How can a binder cover greasy side chains while also satisfying the charges around them? This site, on a type II toxin-antitoxin RelE/ParE family toxin from candidate phyla bacteria, mixes hydrophobic, acidic and basic residues across helices, strands and a loop. The binder is a nanobody.

Target sequence: MTQYTGKDIYADSNFEKEINLFPDDIREEMYLLFSELSDYGFLEYPNAKKLSGTDLFEVRVNHNGAWRCIYAYTQNHIVLLSAFRKKTMRTPLREINICLQRLTNLKN

Starting nanobody: QVQLQESGGGLVQAGGSLRLSCTVSGRLGSTALIGWFRQAAGKGREFVAAMKWFAGIIYHTDSVKGRFTISKDSAKNTMYLQMNSLKPEDTAVYYCAHNARGPYYDEPDEYINWGQGTQVTVSS

All structures and binding effects here are a computational model's presumably sensible guesses, and none has been measured. Numbering is sequential along each chain, without an antibody scheme. Each step mutates the parent, the best design so far, and mutations are carried forward only where stated.

Step 1. What does K52L/A55L/R101L do, placing leucines in CDR2 and CDR3?

Prediction: The variant is expected to be a weaker binder. In the parent, K52 and R101 form salt bridges with target E16 and D24, respectively, and A55 touches target Y31. The variant cannot be placed reliably, but leucine can make neither bridge, a plausible cost.

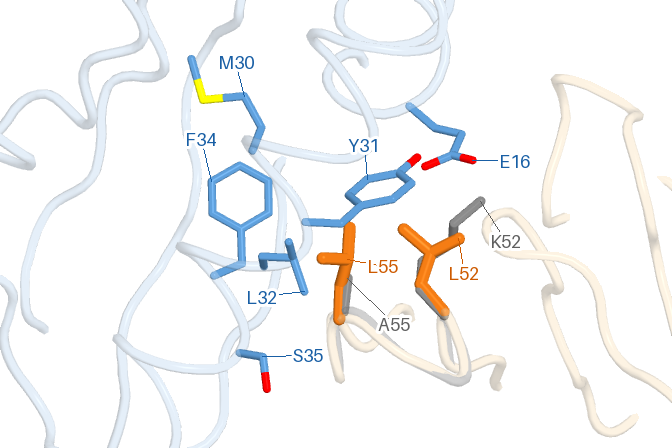
K52L and A55L laid onto the parent's pose, with old side chains gray, new ones orange, and target residues including E16, Y31 and F34 blue. Throughout, dashed lines are the polar contacts of just the one model drawn; the discussion ignores those that don't recur across predictions.

Step 2. How does A55M/I57Y/Y104F fare?

Prediction: This is a large predicted loss, with no dependable binding geometry. The parent's A55 meets target Y31, I57 rests against target F34 and L80, and Y104 touches target K17. Bulkier CDR2 side chains may crowd the hydrophobic patch, though no mutation is isolated.

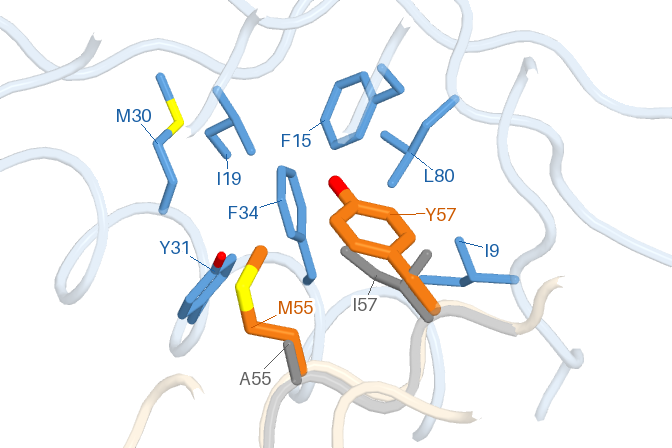
I57Y and A55M laid onto the parent's pose, near target Y31, F34 and L80.

Step 3. What follows from exchanging one positive residue for another, K52R?

Prediction: The nanobody is predicted to bind far more tightly. Arginine keeps lysine's salt bridge to target E16, along with its hydrogen bond and packing with target Y31. Its broad, flat guanidinium group may serve these helical residues better at once. K52R is carried forward.

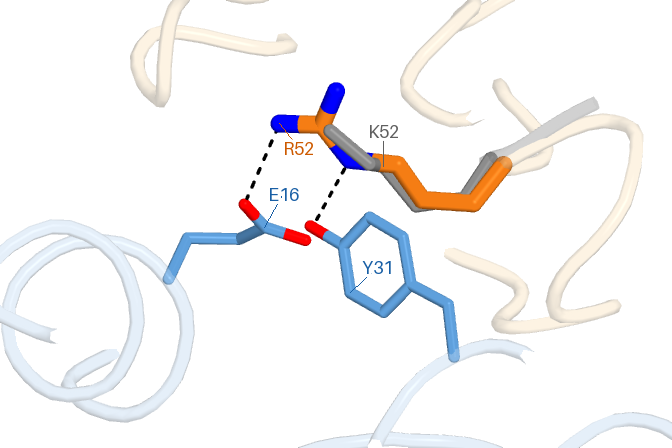
K52R beside target E16 and Y31.

Step 4. What happens with G56N/I58L/P103Y?

Prediction: The combination is predicted to be beneficial. G56 only grazed target I9, whereas N56 pairs with that strand residue's backbone and hydrogen-bonds to target D8. L58 preserves isoleucine's contacts with target D8, I9 and Y10. In CDR3, proline lay against target E16, K17 and N20, while Y103 meets target N20 and R27 and hydrogen-bonds to target D24. This variant becomes the parent.

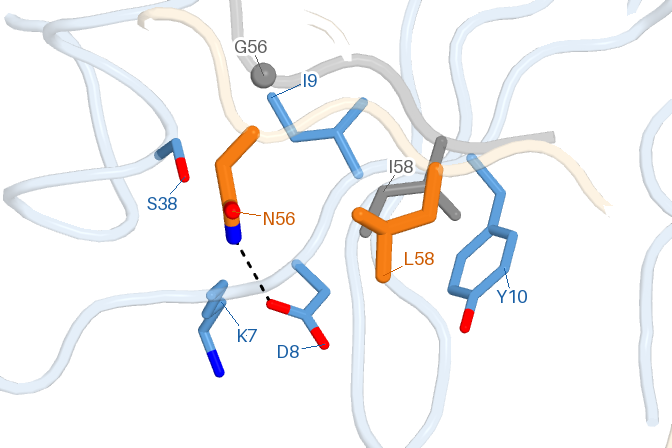
I58L and G56N along target D8, I9 and Y10.

Step 5. How does I57L/Y59F/G102E compare?

Prediction: It is a much poorer predicted binder. L57 gives up target Y10, Y31 and F34 for target A11 and F15. F59 lacks tyrosine's hydroxyl and loses the hydrogen bond to target E16, and E102 loses glycine's backbone bond to target R27. Any of these could contribute.

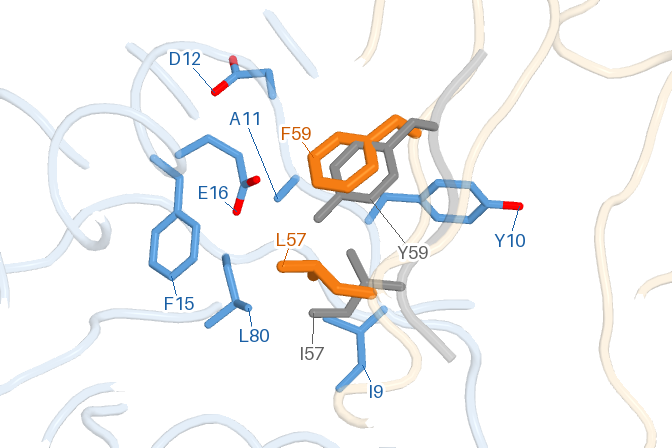
I57L and Y59F near target I9, F15, E16 and L80.

Step 6. What is the effect of F54N/N56K/G102Q?

Prediction: Much weaker binding is expected. Positions 54 and 56 keep their backbone bonds to target S35 and I9, but K56 drops the hydrogen bond to target D8. Binder positions 101 and 102 both lose backbone bonds to target R27, suggesting that this stretch of CDR3 may prefer its glycine.

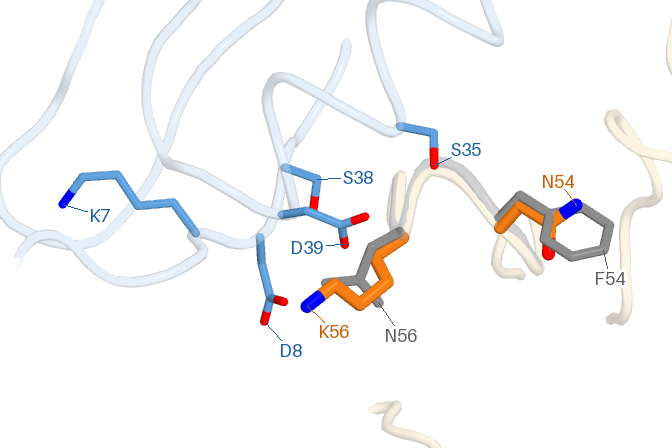
N56K and F54N near target D8, S35 and S38.

Step 7. What does R52L do alone?

Prediction: It is predicted to be strongly deleterious. Leucine still touches target Y31, but the hydrogen bond to it and the salt bridge to target E16 vanish. Hydrophobic contact apparently cannot replace arginine's polar interactions.

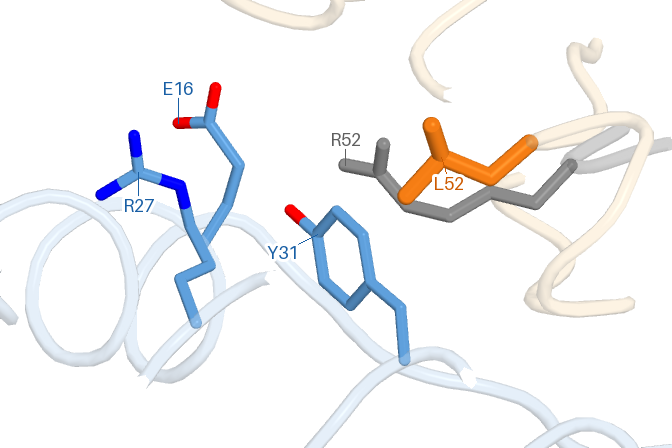
R52L beside target E16, R27 and Y31.

Step 8. And T31I/R52H/F54T?

Prediction: The variant is expected to be a far weaker binder. I31 still meets target E28 and Y31, and T54 keeps the backbone bond to target S35. H52 holds onto target Y31 but, being shorter and mostly uncharged, makes no bridge to target E16, which may explain much of the loss.

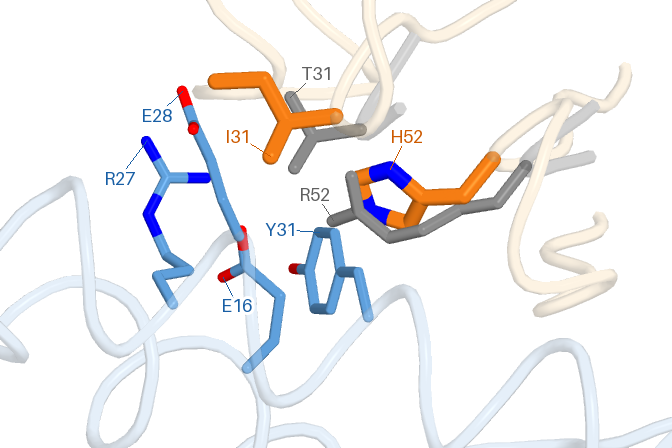
R52H and T31I near target E16, E28 and Y31.

Step 9. Where does R52Y/F54I/L58P lead?

Prediction: A large predicted loss follows, and the binding mode is uncertain. Tyrosine removes the charge facing target E16, and proline could distort the backbone pairing with target I9. The fate of position 54's bond to target S35 is unknown.

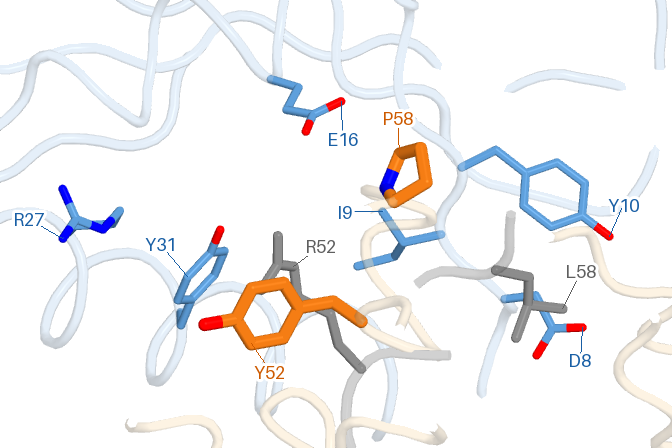
R52Y and L58P with target I9, Y10, E16 and Y31.

Step 10. How about I57L/Y103E/Y105F?

Prediction: This design is predicted to bind much more weakly. L57 loses target Y10 and Y31, while F105 adds target D12 and S13 to its contact with target E16. E103 retains none of tyrosine's steady contacts, perhaps because target D24 repels it.

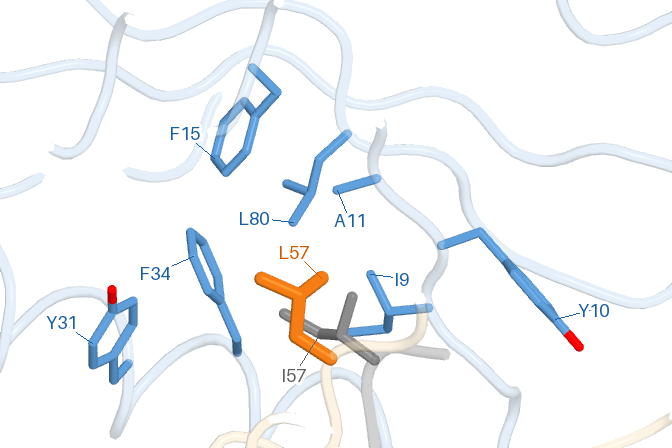
I57L among target I9, Y31, F34 and L80.

Step 11. What happens when Y103P restores the starting residue?

Prediction: The reversion is a much poorer predicted binder. Proline touches target E16 and N20 but gives up the hydrogen bond to target D24 and the packing against target R27. The binder's N56 also loses its bonds to target D8 and I9, so tyrosine may help seat the wider interface.

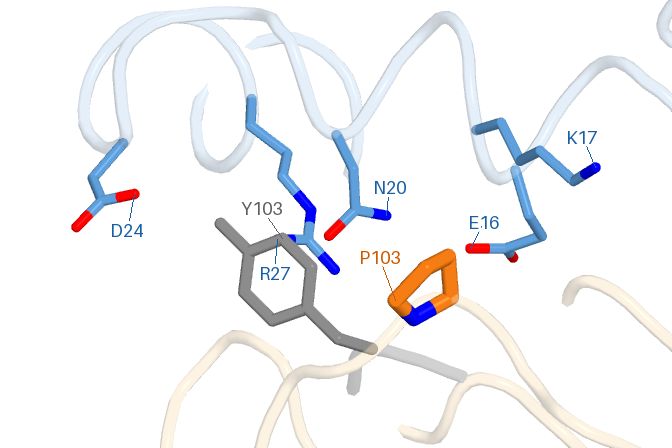
Y103P near target E16, N20, D24 and R27.

Step 12. What about a different aromatic ring, Y103W?

Prediction: Tryptophan is predicted to be highly deleterious. Of tyrosine's partners it keeps only target N20, and the binder's R101 and G102 lose their backbone bonds to target R27. Tyrosine's size and hydroxyl seem to matter beyond aromatic character.

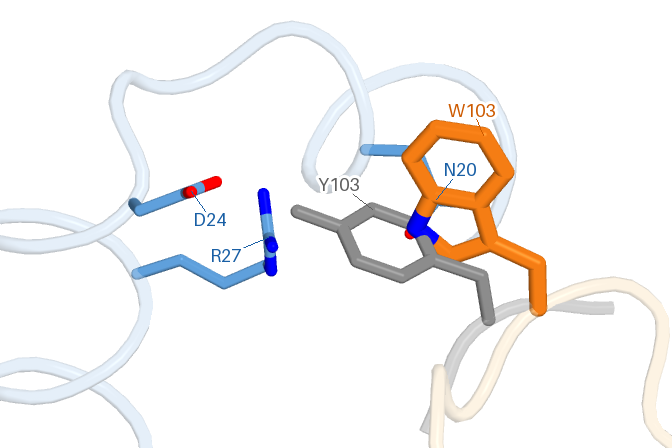
Y103W beside target N20, D24 and R27.

Step 13. What comes of S30Y/R52I/I57Y?

Prediction: Binding is expected to be far weaker, and no trustworthy arrangement emerges. Isoleucine cannot reproduce R52's bridge to target E16. The tyrosines may also be too large where S30 touched target L32 and I57 filled the hydrophobic patch.

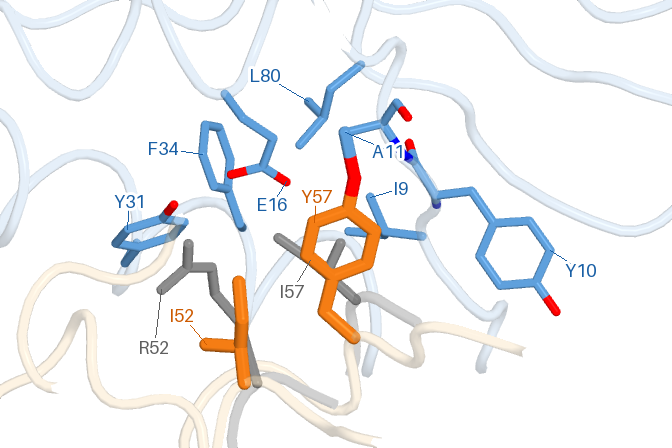
I57Y and R52I with target E16, Y31, F34 and L80.

Step 14. How does F54H affect the design?

Prediction: It is predicted to be about neutral, and the parent stays. Either residue bonds to target S35 through its backbone, which may explain the tolerance. The bond from binder N56 to target D8 disappears without evident cost.

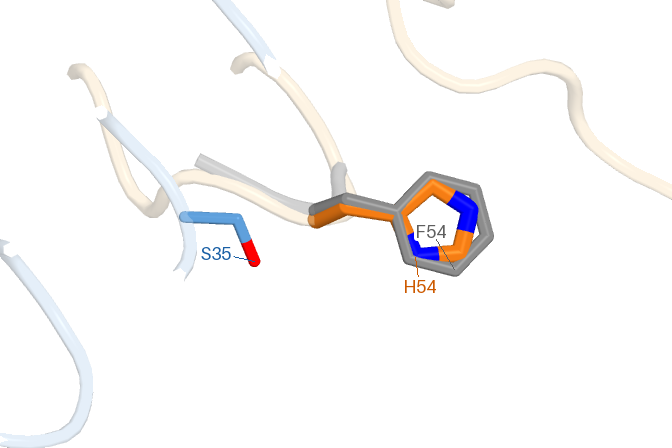
F54H beside target S35.

Step 15. What does R52N/A55Y/Y103Q change?

Prediction: The result is a large predicted loss, with the nanobody shifted on the target. N52 has no lasting contact, Y55 trades target F34 for target Y31 and L32, and Q103 keeps only target N20. Losing the links to target E16 and D24 probably contributes.

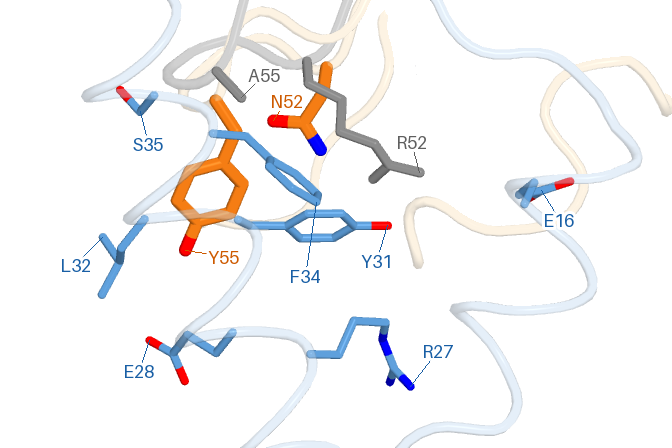
A55Y and R52N near target E16, Y31, L32 and F34.

Step 16. How does L58A/R101K/Y104R perform?

Prediction: It is expected to be a much weaker binder. In the parent, L58 covers target D8 and Y10, R101's backbone bonds to target R27, and Y104 merely brushes target N20. Alanine offers less packing surface, but the variant's placement is too uncertain to establish a cause.

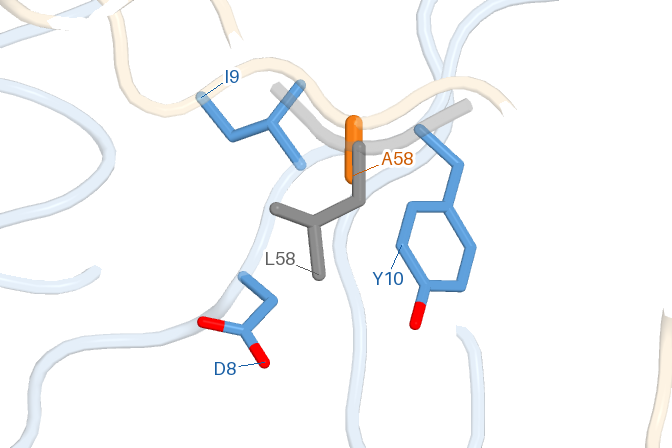
L58A beside target D8, I9 and Y10.

Step 17. What results from S30I/A55F/Y59K?

Prediction: The set is predicted to be strongly deleterious, and the nanobody docks differently. Position 30 leaves target L32 for the patch around target I9, F34 and L80. F55 spreads beyond target F34 to target I19, R27 and Y31, while K59 loses tyrosine's bond to target E16. The new hydrophobic contacts apparently do not compensate for the rearrangement.

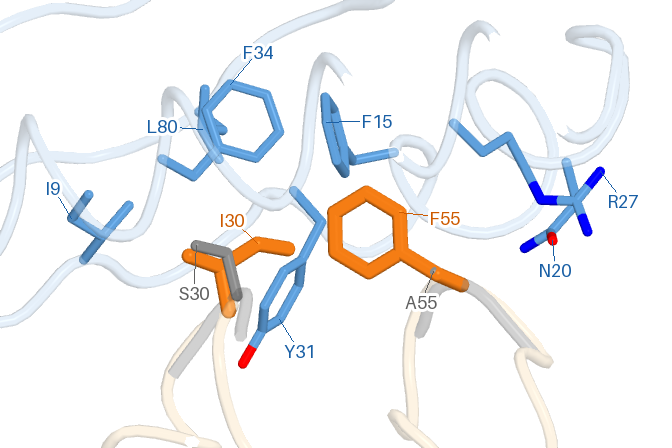
A55F and S30I, with the parent laid onto the new pose, near target I9, R27, Y31 and F34.

Step 18. What does T31S/N56R/N99D do?

Prediction: This variant is a better predicted binder. S31 hydrogen-bonds to target E28, which threonine only pressed against, and still touches target Y31. R56 keeps the backbone pairing with target I9, replaces the hydrogen bond to target D8 with a salt bridge, and adds bonds to target S38 and the backbone of target K7. Position 99 makes no steady contact before or after. Arginine's reach is a plausible explanation, but no mutation is isolated, and all three are kept.

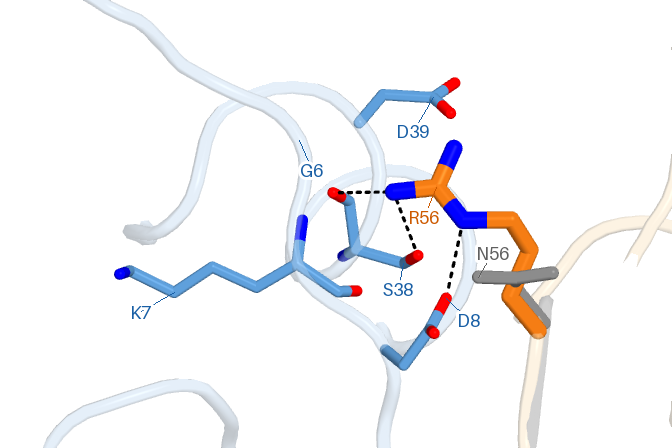
N56R among target K7, D8 and S38.

The best design overall carries T31S/K52R/G56R/I58L/N99D/P103Y. It has a confidently modelled interface and is predicted to bind far more tightly than the starting nanobody.

Final sequence: QVQLQESGGGLVQAGGSLRLSCTVSGRLGSSALIGWFRQAAGKGREFVAAMRWFARILYHTDSVKGRFTISKDSAKNTMYLQMNSLKPEDTAVYYCAHDARGYYYDEPDEYINWGQGTQVTVSS

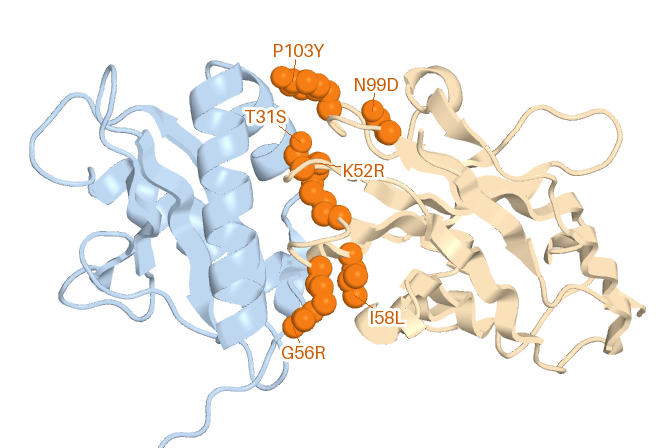
The final complex, with the target pale blue, the binder pale orange, and side chains that differ from the start as orange spheres.

The predictions favor a hydrophobic center ringed by well-matched polar groups, mostly supplied by CDR2. At the center, binder I57 sits against target I9, Y31 and L80, while the backbones of positions 56 and 58 pair with the target strand. Single mutations give the clearest support to arginine at 52, spanning target E16 and Y31, and tyrosine at 103, reaching target N20, D24 and R27. Serine at 31, arginine at 56, leucine at 58, tyrosine at 59 and glycine at 102 are supported only by combined changes. Position 54 accepts phenylalanine or histidine.

The predictions disfavor removing the positive charge at 52 or replacing Y103, even with tryptophan. Less certainly, they also argue against bulky residues at 30 and 55, leucine or tyrosine at 57, and proline or alanine at 58.